The target was isopentenyl-diphosphate delta-isomerase from a bacterium of the Terrabacteria group. Its site combined a loop near the N-terminus, a patch of strands and a neighbouring helical surface, with charged side chains set among hydrophobic ones.

Target sequence: MNQLILVDLLDREIGGAGKIEAHREGLLHRAFSVFICHDGQMLLQKRAYHKYHSGGLWTNACCSHPRQGEKLAAAVRERLRHELNIAPDTCRVTEIFDFVYFQKYGDHLFEYEYDHVFLADYGGALQANPDEIAAIRWVALEDLQADLLTRPQDYSAWFLIAAPKVLQFLMRAERPQAILG

Starting minibinder, 93 residues: MSLRERARRYLERVLRAYYEEAYAKAPPELREEVRRKYEERKRRLLRALSSADKAGMKEILAVAHYAAVPVINIEEIAEFKRELKELVEELER

Structure prediction before any mutation:
């Protein structure tokens, strides 16, 4: 029923697999991560402690896997609603890059994802779903950048890869235009 | 320029972008090792690319791309991804 989208290294669909099989066998599947920023701050979630892996670690606003037949944009909007109670029409997300990551979390537990990274500027109403999220906080971009260097163990594996690039994207937009000067 | 030559240039540019960041961040005492490993990796991958069929070329280019993503800057990621996609489309024709 919940078939993940198996992909090749170019994100082209090559099949489907159940969630348990994909993570047991380390199968590459499509995924997404959503980062929410507003007024120089990034929204972080601490994953609920009972989560499949990385419980109790800080990470981006939300992430998940589209199912076969589900459009990526629709899956993103539904996850924002499910985890943060953000209404679909109030939060415009933009994909800014993608990456592949592999992580062994235990014997027969692997994560191998083609992760599409989305960014939204959103400061509206939200409410964390306690089944998914243990805590949320807004953190200043400068403070996060420093914390990633000094306390990397507090963050999920994919966040350590993606967040520095998102920070580069955001901080670059604030720099003076002196490229051709 | 041939498709294989374009692929070779792409691979060289991606590997160099990765190397420049790794070198800049390395402690001074480790920089010669970083340079040596980069040269070895570049030679190995270029040899593999030169003898690969089209499927092998696609895999080599994709692996090089996403291996660089954690290290290179965001502007370079977008540019390299666009070029990768164009090369793959040509290789599949």
């Amino acid at each position: 029923m919940n078939q993940l989208i198996l992909v090749d290294l170019l994100d082209r669909e090559i099949g489907g697999a159940g969630k348990i099989e994909a993570h047991r066998e380390g199968l590459l599947h499509r995924a997404f991560s959503v980062f929410i920023c507003h007024d120089g701050q990034m929204l972080l979630q601490k994953r609920a402690y009972h989560k499949y892996h990385s419980g109790g670690l800080w990470t981006n606003a939300c992430c998940s896997h589209p199912r076969q037949g589900e459009k990526l944009a629709a899956a993103v909007r539904e996850r924002l609603r499910h985890e943060l109670n953000i209404a679909p029409d109030t939060c415009r997300v933009t994909e800014i890059f993608d990456f592949v990551y592999f992580q062994k979390y235990g014997d027969h537990l692997f994560e191998y994802e083609y992760d599409h990274v989305f960014l939204a500027d959103y400061g509206g109403a939200l409410q964390a779903n306690p089944d998914e999220i243990a805590a949320i906080r807004w953190v200043a971009l400068e403070d996060l950048q420093a914390d990633l260097l000094t306390r990397p163990q507090d963050y999920s594996a994919w966040f350590l890869i993606a967040a520095p690039k998102v920070l580069q994207f955001l901080m670059r937009a604030e720099r003076p235009q002196a490229i051709l000067g | 320029m041939s498709l294989r030559e374009r692929a070779r240039r792409y691979l060289e540019r991606v590997l160099r972008a990765y190397y420049e960041e790794a070198y800049a961040k390395a402690p001074p005492e480790l920089r010669e090792e970083v340079r040596r490993k980069y040269e070895e990796r570049k030679r190995r991958l270029l040899r593999a690319l030169s003898s690969a069929d089209k499927a092998g070329m696609k895999e080599i280019l994709a692996v090089a791309h996403y291996a660089a993503v954690p290290v290179i800057n965001i502007e370079e990621i977008a540019e390299f991804k666009r070029e990768l996609k164009e090369l793959v489309e040509e290789l599949e024709r």

Nothing was measured at the bench; every structure and outcome here was computed.

The binder rested its third and fourth helices on the target's loop (L9 to R12), strands (F97 to V100, and Y114) and helical surface (I161 to R172). Every substitution was made in the binder, and each variant was compared with the working design, the best one up to that point.

The first variant combined P70D, I72E and E92D. P70 had rested against target I161, the backbones of P70 and I72 had hydrogen-bonded to target K165, and E92 had formed a salt bridge with target R12. The variant was predicted to bind worse, and it could not be placed reliably on the target. Putting two carboxylates near a partly hydrophobic surface may have been costly, though no substitution could be singled out.

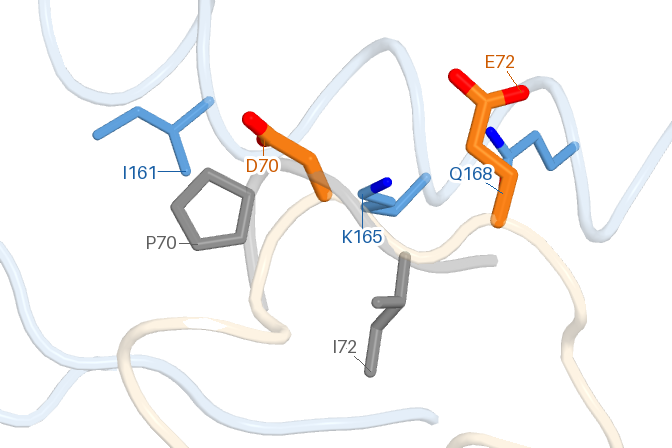
P70D and I72E are overlaid on the earlier pose near target I161, K165 and Q168, with old side chains gray, new ones orange and target residues blue. Throughout, dashed lines are the polar contacts of just the one model drawn; the description keeps to bonds found in a majority of the models.

I74L changed a residue in helix 4 that lay against target F97, Q168 and F169. It came out far ahead in the prediction and became the working design. Leucine kept those partners and added target K165, while hydrogen bonds appeared from binder Y66, V69 and E75 to target L9, K165 and Q168, respectively. Binder K58 no longer sat near the like-charged target R12, although E75 lost its packing against target R172. Moving the branch point one carbon outward probably let the whole interface seat better.

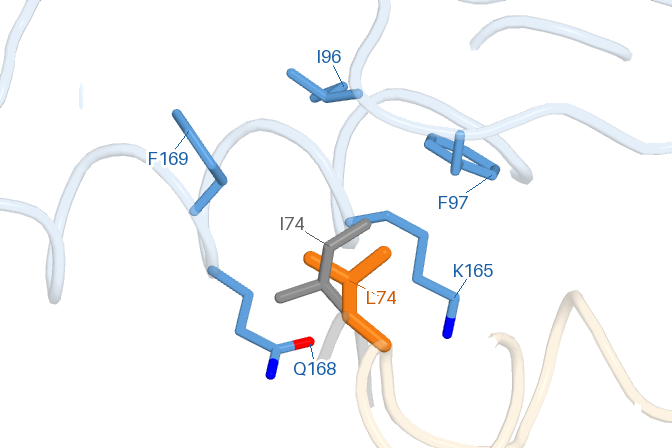
I74L is shown among target I96, F97, K165, Q168 and F169.

K81A truncated a helix 4 lysine that had made a salt bridge with target D98 and a hydrogen bond with target Y114. The calculation strongly disfavored it and gave no dependable binding geometry. Alanine could supply neither interaction, which suggested that the lysine anchored the helix to the strands.

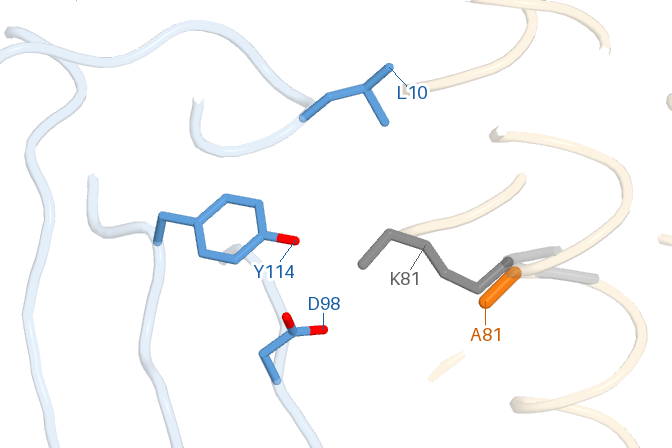
K81A is overlaid on the earlier pose beside target L10, D98 and Y114.

One turn earlier, I77Q replaced an isoleucine that had leaned on target K165. This variant underperformed by a wide margin in silico. Glutamine hydrogen-bonded to target K165 and the D98 backbone, but binder P70 lost its contacts with target I161 and K165, and L74 its backbone bond to target Q168. The new bonds apparently did not repay the disturbance around them.

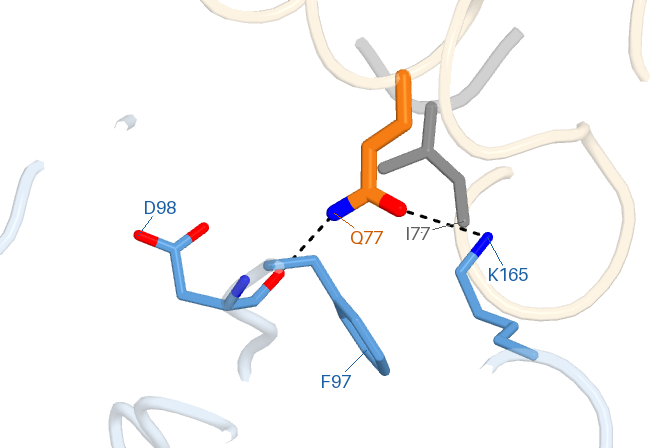
I77Q is shown with target F97, D98 and K165.

The next variant joined I77Q to H65Y and Y66H in helix 3. H65 had made no lasting contact, whereas Y66 had lain against target L9, F99 and V100 and hydrogen-bonded to Y114 and the L9 backbone. The combination was predicted to bind better, and all three substitutions were carried forward. H66 kept the bond to L9 and nestled against target L9, V100 and Y114, while Y65 only grazed target D98. Q77 made the same bonds as before, and the backbone bonds from binder P70, I72 and L74 were lost. Since glutamine alone had been harmful, the helix 3 changes seemed to accommodate or outweigh it, though the contacts did not show how.

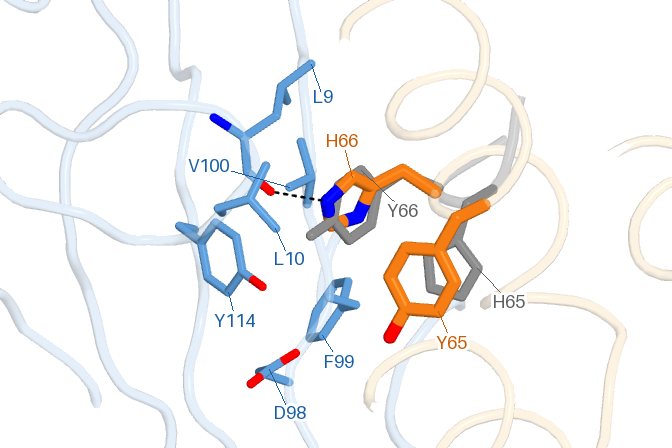
Y66H and H65Y are shown with target L9, L10, D98, F99, V100 and Y114.

K25A, L74V and K85R came together. K25, in helix 1, had no stable partner on the target; L74 had sat against target F97, K165 and F169; and K85 had just brushed target L10. The calculation favored this variant, making it the working design. Valine kept the leucine's partners, R85 hydrogen-bonded to the L10 backbone, binder I72 regained its bond to K165, and Q77 added one to target D98. Arginine's reach toward the loop was a plausible contributor, but its effect was not isolated.

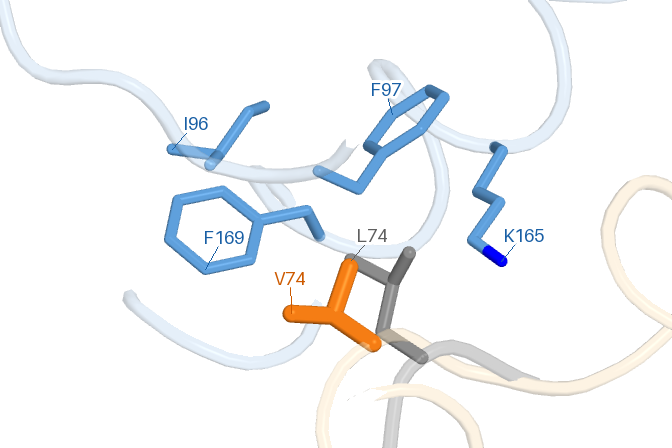
L74V is shown among target I96, F97, K165 and F169.

E92Q removed the charge from the glutamate that paired with target R12 at the end of helix 4. It came out behind in the prediction. Glutamine still hydrogen-bonded to R12, so the charge itself probably mattered.

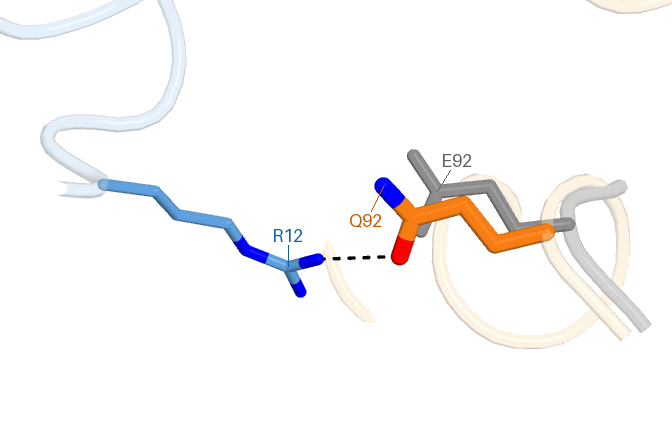
E92Q is shown beside target R12.

N73H altered the loop between helices 3 and 4, where asparagine had made only glancing contact with target K165, Q168 and R172. Predicted binding was essentially unchanged, and N73 stayed. Histidine lay against Q168 and R172 and hydrogen-bonded to both, but these contacts may have done little more than replace those with water.

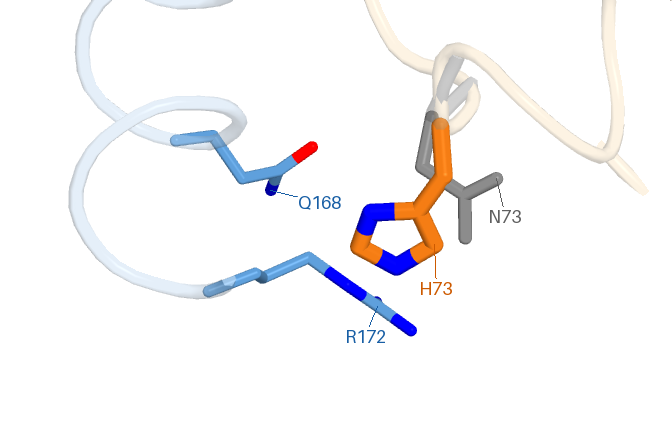
N73H is shown with target Q168 and R172.

R85I exchanged the arginine that bonded to the backbone of target L10 for a hydrophobic residue. The two designs performed about equally in silico, and arginine was retained. Isoleucine packed against L10 instead, apparently a fair trade for the hydrogen bond.

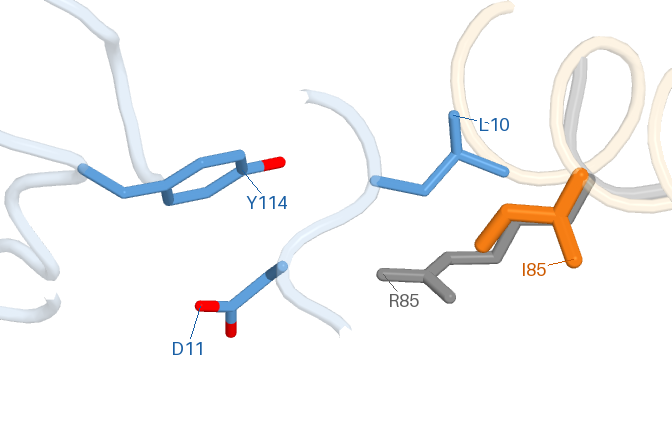
R85I is shown near target L10, D11 and Y114.

Y65F, E75D and E92D trimmed the hydroxyl from a tyrosine that skimmed target D98 and shortened the glutamates paired with target R172 and R12. The variant was predicted to bind much worse. F65 made no persistent contact, yet both aspartates kept their salt bridges, so the contacts did not explain the size of the drop. The shorter acids may have reached their arginines only with poorer geometry.

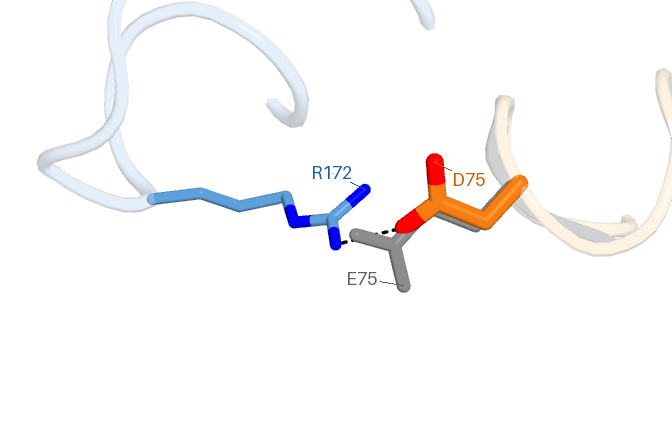
E75D is shown beside target R172.

Q77K put a positive charge where glutamine had hydrogen-bonded to both D98 and K165 of the target. It fell far behind in the prediction. Lysine formed a salt bridge with D98, kept the bond to its backbone and touched target F97, but it lost the bond to K165, and binder V74 came away from F97 and K165. An amide can both donate and accept hydrogen bonds; lysine could only donate, and probably repelled K165.

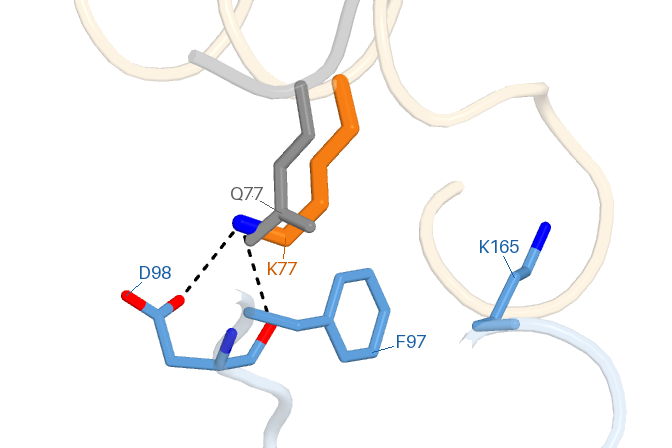
Q77K is shown with target F97, D98 and K165.

N73E, Q77L and L84M changed the lightly engaged loop asparagine, the same bridging glutamine and a leucine resting on target L10. This set was heavily disfavored by the calculation. E73 gained a salt bridge with target R172 and M84 still met L10, but L77 scarcely reached K165 and had no bonds to D98. Losing that polar link was a likely cause, though the other substitutions may have contributed.

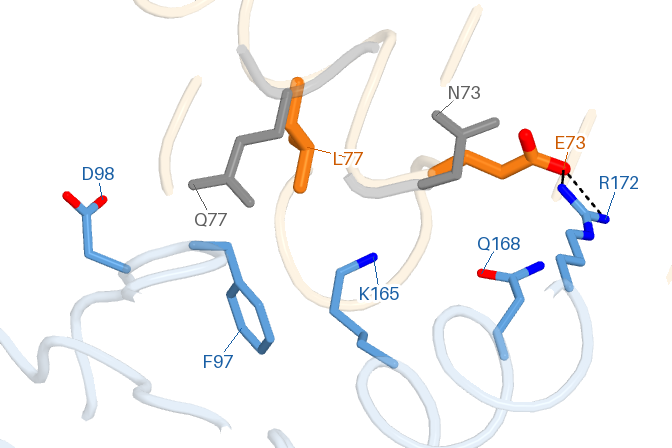
N73E and Q77L are shown with target F97, D98, K165, Q168 and R172.

Another variant carried P70F, Q77N and R85I, replacing the proline against target I161, the glutamine between target D98 and K165, and the arginine bonded to target L10. It underperformed severely in silico. F70 contacted target F99 and I161, and I85 lay against L10, but N77 bonded only to K165, from which binder V74 withdrew. Because R85I alone had been neutral, suspicion fell on the shorter amide at 77 or the bulky ring at 70.

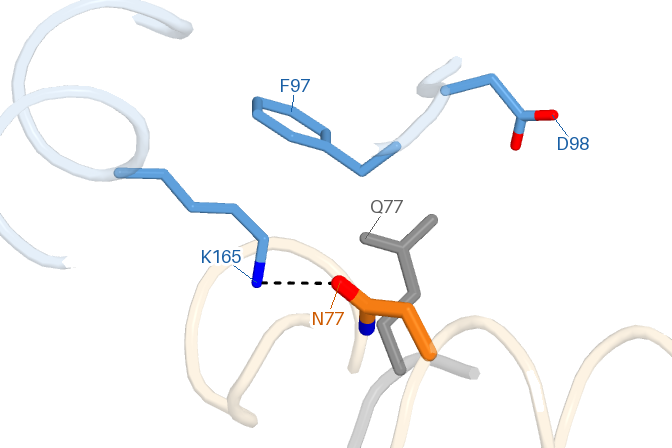
Q77N is shown with target F97, D98 and K165.

H66Y, V74F and Q77T altered the histidine lying on target L9, V100 and Y114, the valine against target F97, K165 and F169, and the glutamine linking D98 and K165. The result was predicted to bind worse. Y66 added target F99 and a hydrogen bond to Y114, and F74 extended to target I96 and Q168. However, T77 engaged only K165, binder E75 lost its salt bridge, and E92 approached the like-charged target D8. The broader aromatic packing seemingly failed to offset these polar costs.

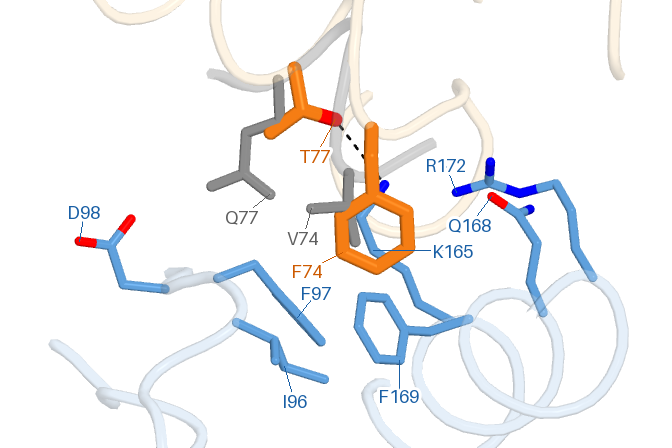
V74F and Q77T are shown among target I96, F97, D98, K165, Q168, F169 and R172.

A62S, E75M and R85D replaced a helix 3 alanine touching target L9, the glutamate paired with target R172, and the arginine bonded to the target L10 backbone. The variant came out far behind in the prediction, with no trustworthy placement on the target. A hydroxyl against leucine, a missing salt bridge and a new acid near target D11 could each have played a part.

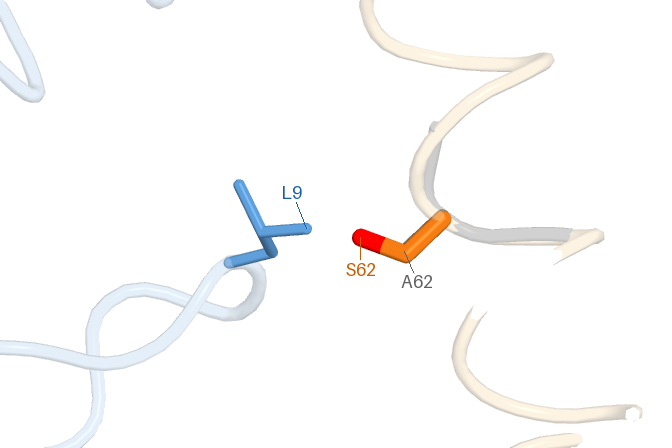
A62S is overlaid on the earlier pose beside target L9.

The best design overall therefore carried K25A, H65Y, Y66H, I74V (by way of leucine), I77Q and K85R. It was predicted to bind far better than the start, with a confidently modelled interface.

Final sequence: MSLRERARRYLERVLRAYYEEAYAAAPPELREEVRRKYEERKRRLLRALSSADKAGMKEILAVAYHAAVPVINVEEQAEFKRELRELVEELER

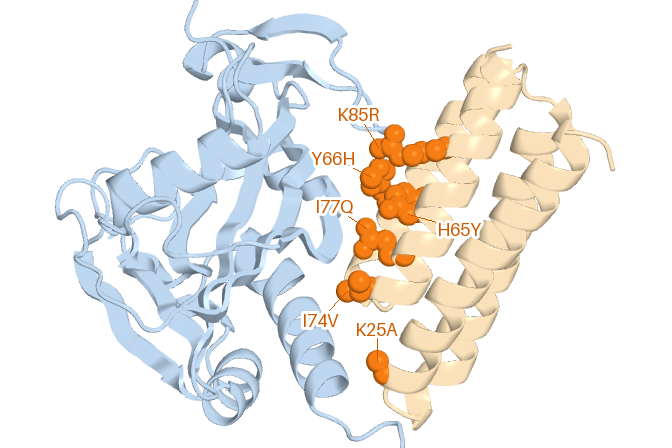
The final complex is shown with the target pale blue, the binder pale orange and the side chains that differ from the start as orange spheres.

Against this target, the predictions favored compact hydrophobic contacts flanked by well-placed polar groups. Binder position 74 suited leucine or valine against target F97, K165 and F169. Binder A62 and H66 covered target L9, V69 and P70 met target F99 and I161, and L84 and V88 covered target L10, where position 85 accepted arginine or isoleucine. The calculations preferred lysine at 81 for target D98 and glutamate at 92 for target R12, with less direct support for glutamate at 75 opposite target R172. Glutamine at 77 linked target D98 and K165, but was favored only once Y65 and H66 accompanied it. The changes to avoid were removing the charges at 81 or 92, putting lysine at 77 and, judging from combined substitutions, shortening the glutamates, placing acids at 70 and 72, or giving up the glutamine's bonds to D98. Extra contacts alone were no guarantee of better predicted binding.